The target is RNA 2',3'-cyclic phosphodiesterase from a Candidatus Bathyarchaeota archaeon.

Target sequence: MEDVLRVFLAVDFPDGDAKRRVIKVQESLFETDADIKPVEPENLHITLRFLGEIEKDLVERVKVELTKISFQPFNVLFEGVGVFPDLKRINVVWIGIVEGNVELLDLYGKINQALARCGLPPERRGFSPHLTIARVRSRKNIEKLSRRVVELRDVKVGGFVVDSFKLKKSTLTPRGPIYNTLLEVPALK

Starting nanobody, numbered sequentially along the chain: QVQLVESGGGLVQAGGSLRLSCAASRSSSKILLMGWYRQAPGKQRELVADIFSRGRTLYADSVKGRFTIARDNAKNTAYLQMNSLKPEDTAVYYCNAELGSIDSIQLWGQGTQVTVSS

This is the structural model for those sequences.
Amino acid sequence: MEDVLRVFLAVDFPDGDAKRRVIKVQESLFETDADIKPVEPENLHITLRFLGEIEKDLVERVKVELTKISFQPFNVLFEGVGVFPDLKRINVVWIGIVEGNVELLDLYGKINQALARCGLPPERRGFSPHLTIARVRSRKNIEKLSRRVVELRDVKVGGFVVDSFKLKKSTLTPRGPIYNTLLEVPALK
Amino acid sequence: QVQLVESGGGLVQAGGSLRLSCAASRSSSKILLMGWYRQAPGKQRELVADIFSRGRTLYADSVKGRFTIARDNAKNTAYLQMNSLKPEDTAVYYCNAELGSIDSIQLWGQGTQVTVSS
């Protein structure tokens, strides 16, 4: 019997003042009455790499290689609301990272080396870390949402210290994804 | 001007319950966030619980499962149900409200003493 898990690597967003400010940004998006689904506070994260569906045997090998990664803790700072793909076709609303990008890229590189040892090739796309905060479900009030995004382009929400990353399982349900931690890899010190 | 009216504190034995209330004085004001912080002598003020106008909540780890925050938007009132109280919960509890989403104006209550005896 084949048994696969849908998995990704992430830095979870901890509780604290920065998360409170992210939630306030989400509430500002709701004021537009756009048809958006917010990322729930417990699900906020920076995605490092999406692995897709892989077999449980491979997940166990990935866990072994990931535990060998060493990295120093580092600060991340979040500023500015943006969208994918663009303001005319908003599908995803995110907050940008203005500090910690070099350190996140270094960690991403170490992860890619570990995954390559498991036979998982590096991604072809560039690494563009961000904090997804909402997804658009329809074009209802999309012009109001677009104007609100522009108003928030310089918003400052603070940040946190990255002191671990996680391998997470994603389970799709009718109510949306549920995330479970399969492994946590702490930073040094 | 919005003012916060607090009630419900007091002295209770360990294992007991208390319910705090915080009402905003102006019903026409939009209040994005209501919640409680607490401060014990010699310690920093810490978040206890928050509730946003759309019902989303945050809790401090030390109170999860024991405390429940709820709000009545029609009355601009928040309630903190505190169950299974411990001596470590002893503190002054301050109601907090935020009116705006981004450049929020914070309002603070005068504080309510909660004392949990063993």
């Amino acid at each position: 019997m084949e048994d696969v898990l849908r998995v990704f690597l992430a830095v979870d967003f901890p509780d604290g003042d920065a998360k409170r400010r992210v939630i306030k940004v989400q509430e500002s998006l709701f004021e537009t009455d756009a048809d958006i689904k917010p990322v729930e506070p417990e699900n906020l994260h920076i995605t490092l790499r999406f692995l897709g569906e892989i077999e449980k045997d491979l997940v166990e090998r990935v866990k072994v290689e990931l535990t060998k990664i060493s990295f120093q803790p580092f600060n991340v700072l979040f500023e500015g609301v943006g969208v994918f793909p663009d303001l005319k076709r908003i599908n995803v609303v995110w907050i940008g990272i203005v500090e910690g990008n070099v350190e996140l890229l270094d960690l991403y590189g170490k992860i890619n080396q570990a995954l390559a040892r498991c036979g998982l090739p590096p991604e072809r796309r560039g690494f563009s870390p961000h904090l997804t905060i909402a997804r658009v479900r329809s074009r209802k009030n999309i012009e109001k949402l677009s104007r609100r995004v522009v108003e928030l382009r310089d918003v400052k929400v603070g940040g946190f210290v990255v002191d671990s990353f996680k391998l997470k399982k994603s389970t799709l349900t009718p109510r949306g994804p549920i995330y479970n931690t399969l492994l946590e890899v702490p930073a040094l010190k | 001007q919005v003012q916060l009216v607090e009630s419900g504190g007091g002295l209770v034995q360990a294992g007991g319950s208390l319910r705090l209330s915080c009402a905003a004085s102006r019903s026409s004001s939009k209040i994005l966030l209501m919640g409680w912080y607490r401060q014990a002598p010699g310690k920093q003020r810490e978040l206890v619980a928050d509730i946003f106008s759309r019902g989303r909540t945050l809790y401090a780890d030390s109170v999860k499962g024991r405390f429940t925050i709820a709000r009545d938007n029609a009355k601009n009132t928040a309630y903190l149900q505190m169950n299974s109280l411990k001596p470590e919960d002893t503190a002054v509890y301050y109601c907090n409200a935020e009116l705006g989403s981004i450049d929020s104006i914070q309002l603070w209550g005068q504080g309510t003493q909660v004392t949990v005896s063993s």

All structures and effects on binding described here are computed, and none has been measured.

What does D50E/F52L do to the starting binder? In its CDR2 loop, Asp50 forms a salt bridge with target Arg20, and Phe52 rests on Ile23, Lys24 and Glu27 of the same helix.

Prediction: The pair is computed to be unfavorable, and the starting design remains the parent sequence. No reliable binding pose emerges. A longer acid may misplace the charge, or leucine may cover the helix less well than a ring.

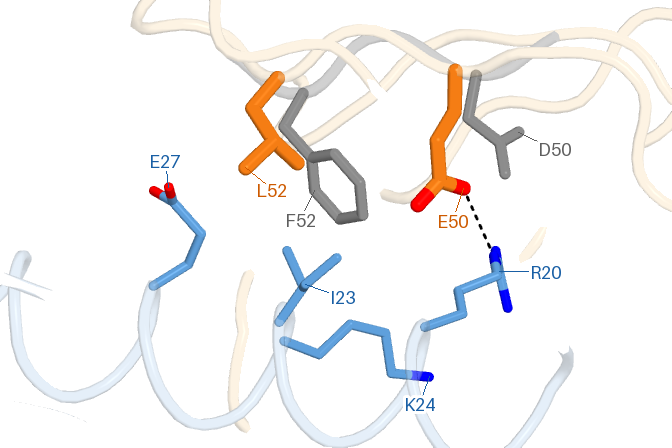
D50E/F52L beside target Arg20, Ile23, Lys24 and Glu27, with old side chains gray, new ones orange and target residues blue. These views use one predicted model apiece and draw its polar contacts as dashes; only those that persist from model to model count as bonds in the text.

How does S101G fare, given that Ser101 in CDR3 lies against target Ser28?

Prediction: Computed binding is essentially unchanged, and the mutation is not kept. Glycine only grazes target Lys24, and binder Ile102 loses contact with target Leu152. The serine side chain seems to contribute little.

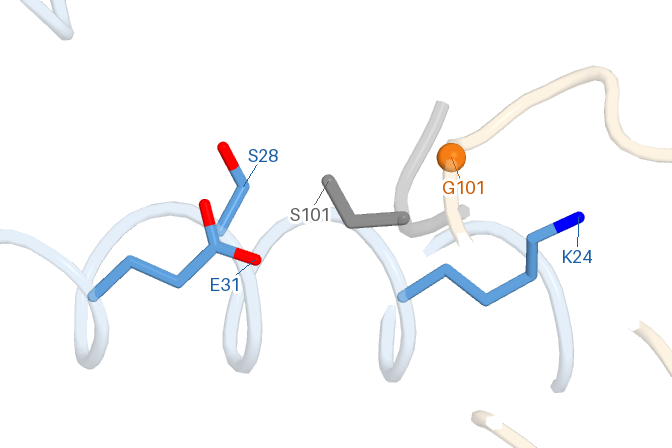
S101G with target Lys24, Ser28 and Glu31.

What about S28T/Q106R, where neither Ser28 in the binder's CDR1 nor Gln106 in CDR3 has a steady contact?

Prediction: Predicted binding is stronger, and this design becomes the parent sequence. Thr28 stays off the target, while Arg106 forms a salt bridge with target Asp17 but also approaches the positive Arg20. The new charge pair may explain the gain, though neither mutation is tested alone.

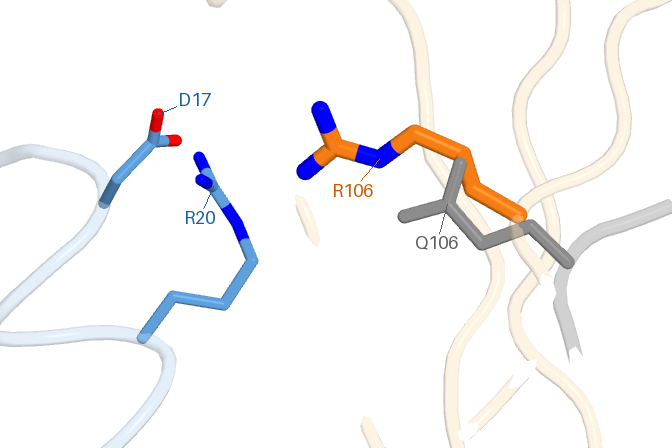
Q106R with target Asp17 and Arg20.

Tyr59 in CDR2 brushes target Asp15, and Ser101 now only grazes target Lys24. What follows from Y59D/S101G?

Prediction: The calculation disfavors this design, so it is dropped. Asp59 makes no steady contact, Gly101 still grazes Lys24, and binder Leu33 loses its packing on target Arg20. Since S101G was neutral earlier, suspicion falls on placing another acid near target Asp15.

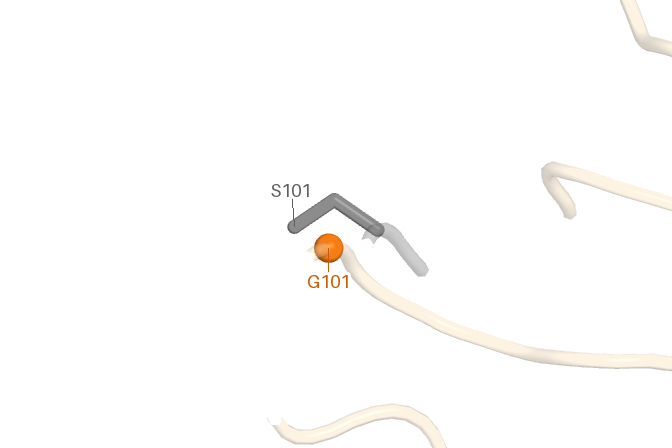
S101G, with no target residue close enough to be drawn.

What is the effect of R54S, which shortens a CDR2 side chain lying on target Glu27 and Phe30?

Prediction: It is predicted to improve binding and joins the parent sequence. Ser54 hydrogen-bonds to Glu27 through both backbone and side chain and still touches Phe30, although binder Leu33 slips off target Arg20. A short hydroxyl side chain probably fits this close approach better than a long, flexible one.

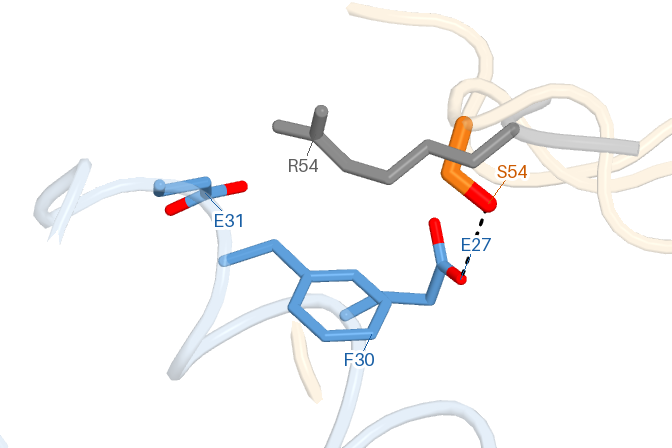
R54S with target Glu27, Phe30 and Glu31.

Leu33 in CDR1 lightly touches target Arg20 and Lys24, while Phe52 packs against target Ile23 and Glu27. How does L33Y/F52Y compare?

Prediction: Predicted binding is much weaker, and the parent sequence stands. The model finds no dependable pose. Both mutations add bulk and a hydroxyl, which may crowd the target helix.

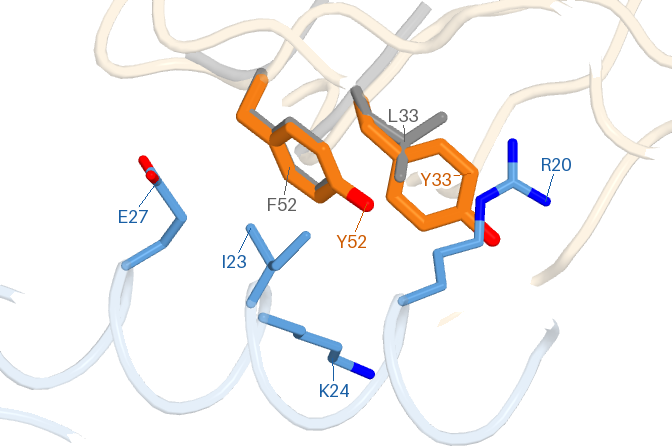
L33Y/F52Y with target Arg20, Ile23, Lys24 and Glu27.

And L33Y/F52V, which puts a small branched side chain in place of the ring on target Ile23 and Glu27?

Prediction: This too is strongly disfavored by the calculation and discarded, again without a reliable pose. Tyr33 is common to both designs and may be too large, but each also gives up Phe52, so the cause is unresolved.

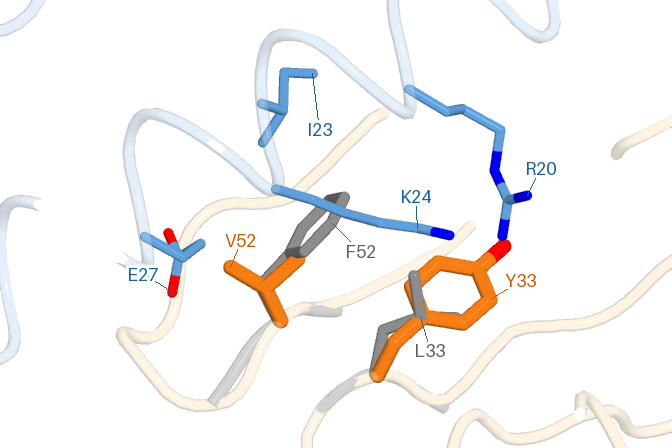
L33Y/F52V laid onto the parent's pose, with target Arg20, Ile23, Lys24 and Glu27.

Does L32I matter, when Leu32 in CDR1 packs against target Lys24 and Glu27?

Prediction: The calculation is indifferent, and the parent sequence keeps leucine. Ile32 retains only Glu27. Binder Arg56 gains a hydrogen bond to the backbone of target Ile23, while binder Ile102 leaves target Lys24 and Val25, so gains and losses may cancel.

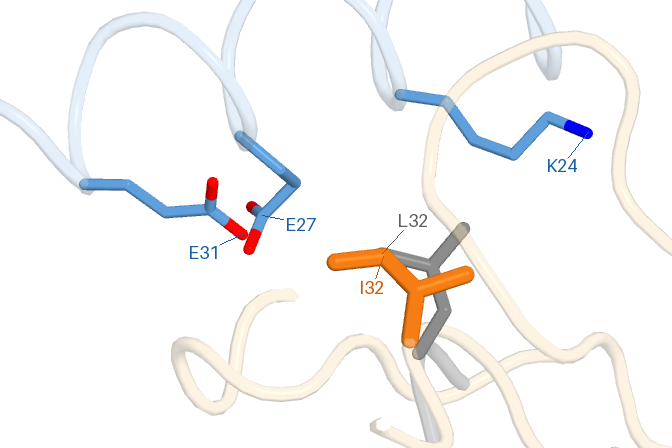
L32I with target Lys24, Glu27 and Glu31.

What happens with S53Y, at a CDR2 position that just reaches target Glu27?

Prediction: The mutation is computed to be favorable and is carried forward. The backbone of Tyr53 hydrogen-bonds to Glu27. Binder Lys30 gains contact with target Glu31, Phe52 with target Lys24, and Arg56 with the backbone of target Ile23, though Ile102 leaves target Lys24 and Val25. The ring may act indirectly, by settling the loop.

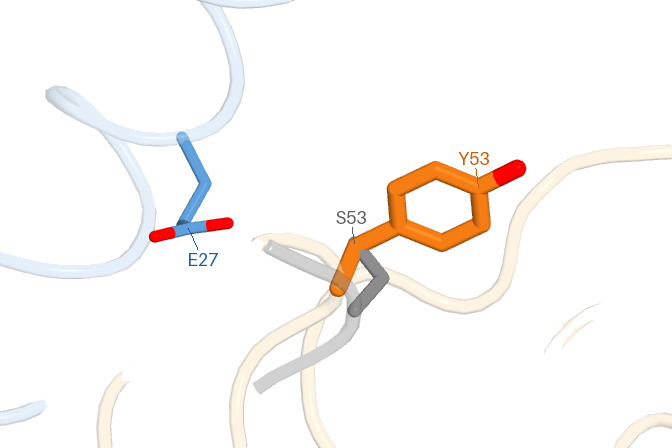
S53Y with target Glu27.

What does S29L/L32I/L33V do in CDR1? Ser29 has no steady contact, Leu32 lies on target Lys24, Glu27 and Ser28, and Leu33 skims target Arg20 and Lys24.

Prediction: The calculation favors the combination, making it the parent sequence. Leu29 stays clear of the target, Ile32 keeps Glu27, and Val33 packs on Lys24. Binder Ser101 regains target Ser28, and binder Lys64 pairs with target Asp15, which also lies near the like-charged binder Asp61. The Lys30 contact and Tyr53 hydrogen bond disappear. Compact valine may seat the helix better, but the credit cannot be assigned to one mutation.

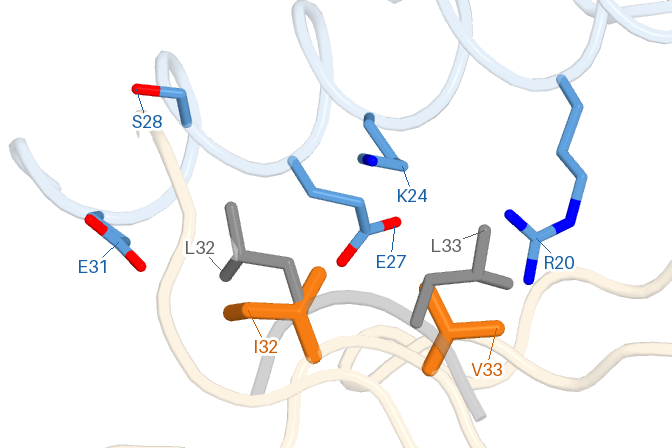
L32I/L33V with target Arg20, Lys24, Glu27, Ser28 and Glu31.

Tyr53 now only brushes target Glu27. Arg56 in CDR2 forms a salt bridge with Glu27, hydrogen-bonds to target Gln26 and the Ile23 backbone, and packs on Gln26 and Phe30. What comes of Y53F/R56F?

Prediction: Predicted binding is stronger, and both mutations enter the parent sequence. Phe53 still only brushes Glu27, while Phe56 spreads across target Ile23, Phe30, Pro38, Glu40 and Pro41. Binder Ile102 regains target Val25, and Phe52 loses target Lys24. Covering this largely nonpolar patch plausibly outweighs the lost polar bonds, although R56F is not isolated.

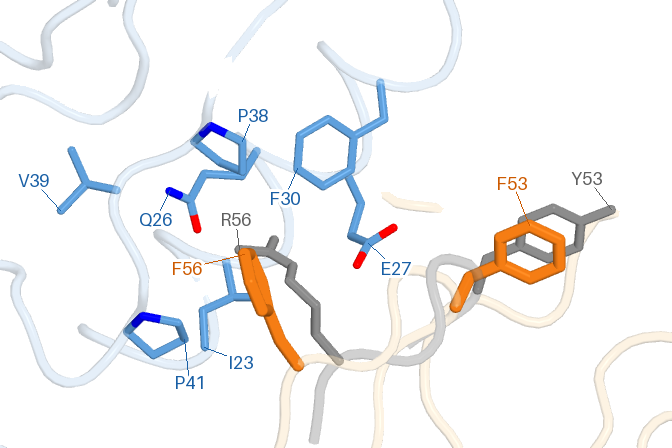
Y53F/R56F with target Ile23, Gln26, Glu27, Phe30, Pro38 and Pro41.

Does Y59T make a difference where Tyr59 skims target Asp15?

Prediction: Computed binding stays about level, and tyrosine is retained. Thr59 makes the same faint contact, suggesting that the ring adds little.

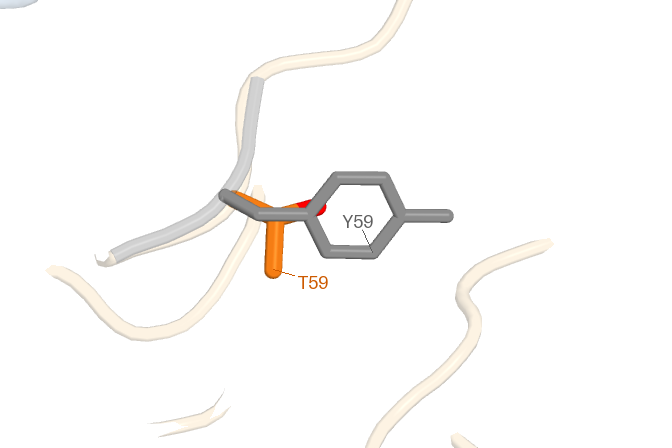
Y59T, with no target residue near enough to show.

Ser54 hydrogen-bonds to target Glu27 and touches target Phe30. How does S54K fare?

Prediction: Lysine is predicted to impair binding, so serine stays. Lys54 keeps the backbone hydrogen bond and packs on Glu27 and Phe30, and the Phe53 backbone also bonds to Glu27. The side-chain hydrogen bond is lost with no salt bridge to replace it. As with arginine, length seems to suit this spot poorly despite the opposite charge nearby.

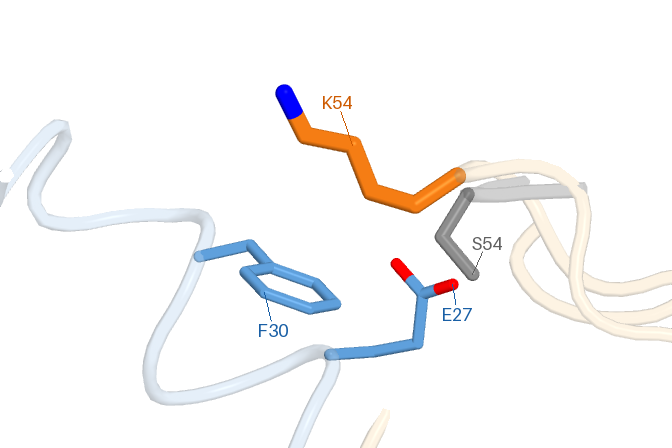
S54K with target Glu27 and Phe30.

What about V33L/F56S, with Val33 on target Lys24 and Phe56 on the target patch around Ile23, Phe30 and Pro38?

Prediction: The design is computed to be highly unfavorable and is set aside. Leu33 only grazes target Arg20, and Ser56 barely reaches target Ile23 and Glu27. Both sites lose packing, and uncovering the nonpolar patch is probably costly.

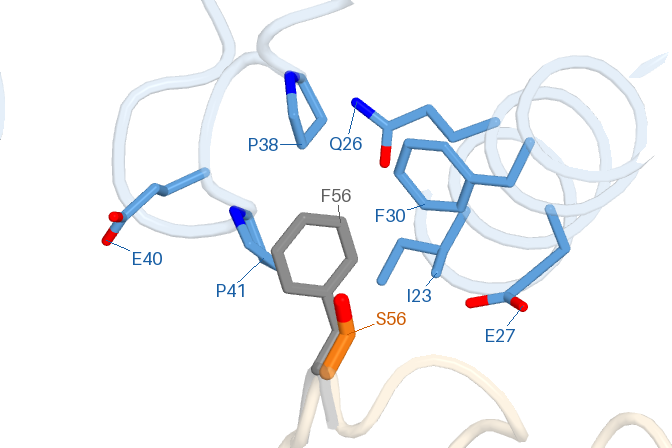
F56S with target Ile23, Gln26, Glu27, Phe30, Pro38, Glu40 and Pro41.

What does Y59F do, removing the hydroxyl from a residue that lightly touches target Asp15?

Prediction: Binding is predicted to be much the same, leaving the parent sequence as it is. Phe59 has no steady contact, which fits a peripheral position tolerant of these uncharged side chains.

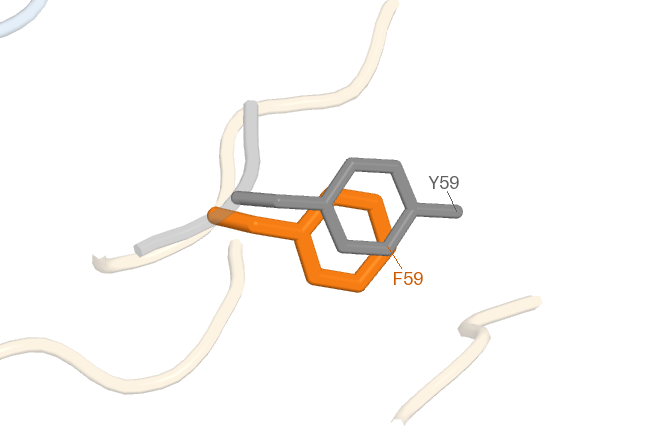
Y59F, with no target residue within drawing distance.

Asp50 packs against target Arg20 and forms a salt bridge with it, while Phe52 covers target Arg20, Ile23 and Glu27. What is the result of D50Y/F52L?

Prediction: Predicted binding is far weaker, with no trustworthy pose, and neither mutation is kept. Losing the charge pair, adding bulk at 50 and removing the ring at 52 could each be responsible.

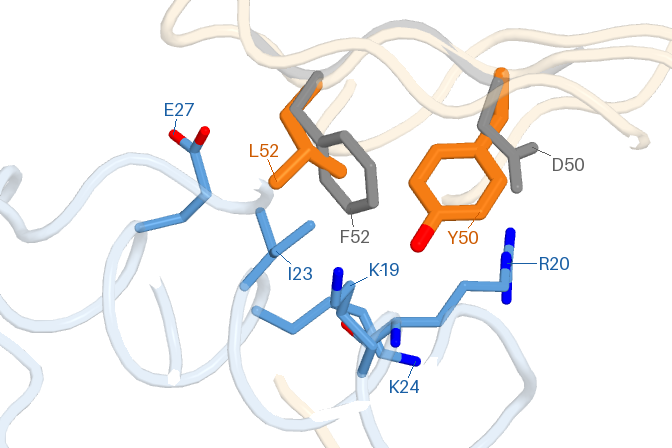
D50Y/F52L laid onto the parent's pose, with target Lys19, Arg20, Ile23, Lys24 and Glu27.

How does V33N compare, placing a polar amide where valine packs on target Lys24?

Prediction: The calculation strongly disfavors it, so valine remains. Asn33 only grazes target Arg20, and binder Ile102 loses target Val25. This single mutation suggests that the site needs a nonpolar partner, probably for the hydrocarbon stretch of Lys24.

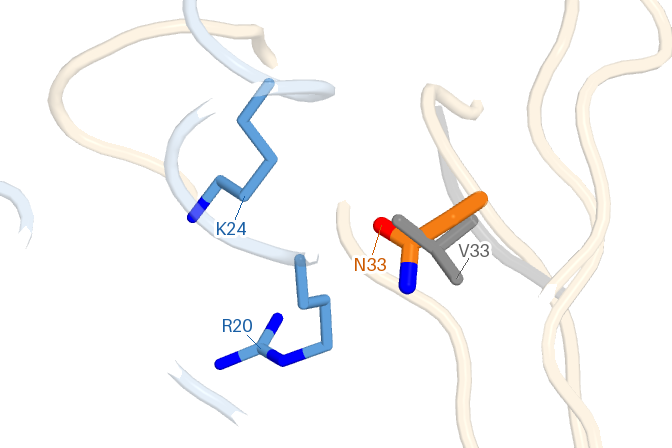
V33N with target Arg20 and Lys24.

The best design overall carries S28T/S29L/L32I/L33V/S53F/R54S/R56F/Q106R. Its modelled interface is confident, and its predicted binding is far stronger than that of the starting nanobody.

Final sequence: QVQLVESGGGLVQAGGSLRLSCAASRSTLKIIVMGWYRQAPGKQRELVADIFFSGFTLYADSVKGRFTIARDNAKNTAYLQMNSLKPEDTAVYYCNAELGSIDSIRLWGQGTQVTVSS

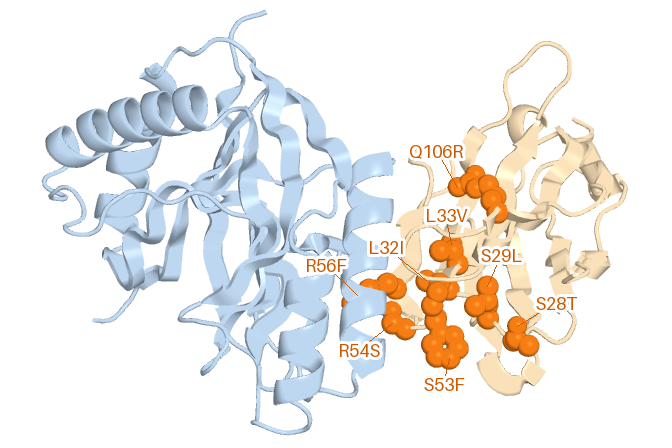
The final complex, with the target pale blue, the binder pale orange and side chains that differ from the start as orange spheres.

What does this target want from a binder?

The predictions favor close nonpolar packing along the target helix from Lys19 to Phe30. Binder Phe52 and Leu58 cover target Arg20 and Ile23, and a compact hydrophobic Val33 meets target Lys24. An aromatic ring at binder position 56 suits the patch around target Phe30 and Pro38, while binder Ile102 reaches target Val25, Leu152 and Val155.

Polar contacts complete the modelled interface. A small Ser54 hydrogen-bonds to target Glu27, binder Asp50 pairs with target Arg20, and binder Glu98, never varied, pairs with target Arg20 and Lys24. Arg106 arrives in a favored design, but its salt bridge to target Asp17 is absent from the final model. Binder positions 32, 59 and 101 tolerate modest changes.

The calculations argue against asparagine at binder position 33 and long basic side chains at 54. With less certainty, because these mutations come in pairs, they also argue against tyrosine at 33, serine at 56, an acid at 59, and replacing Asp50 or Phe52.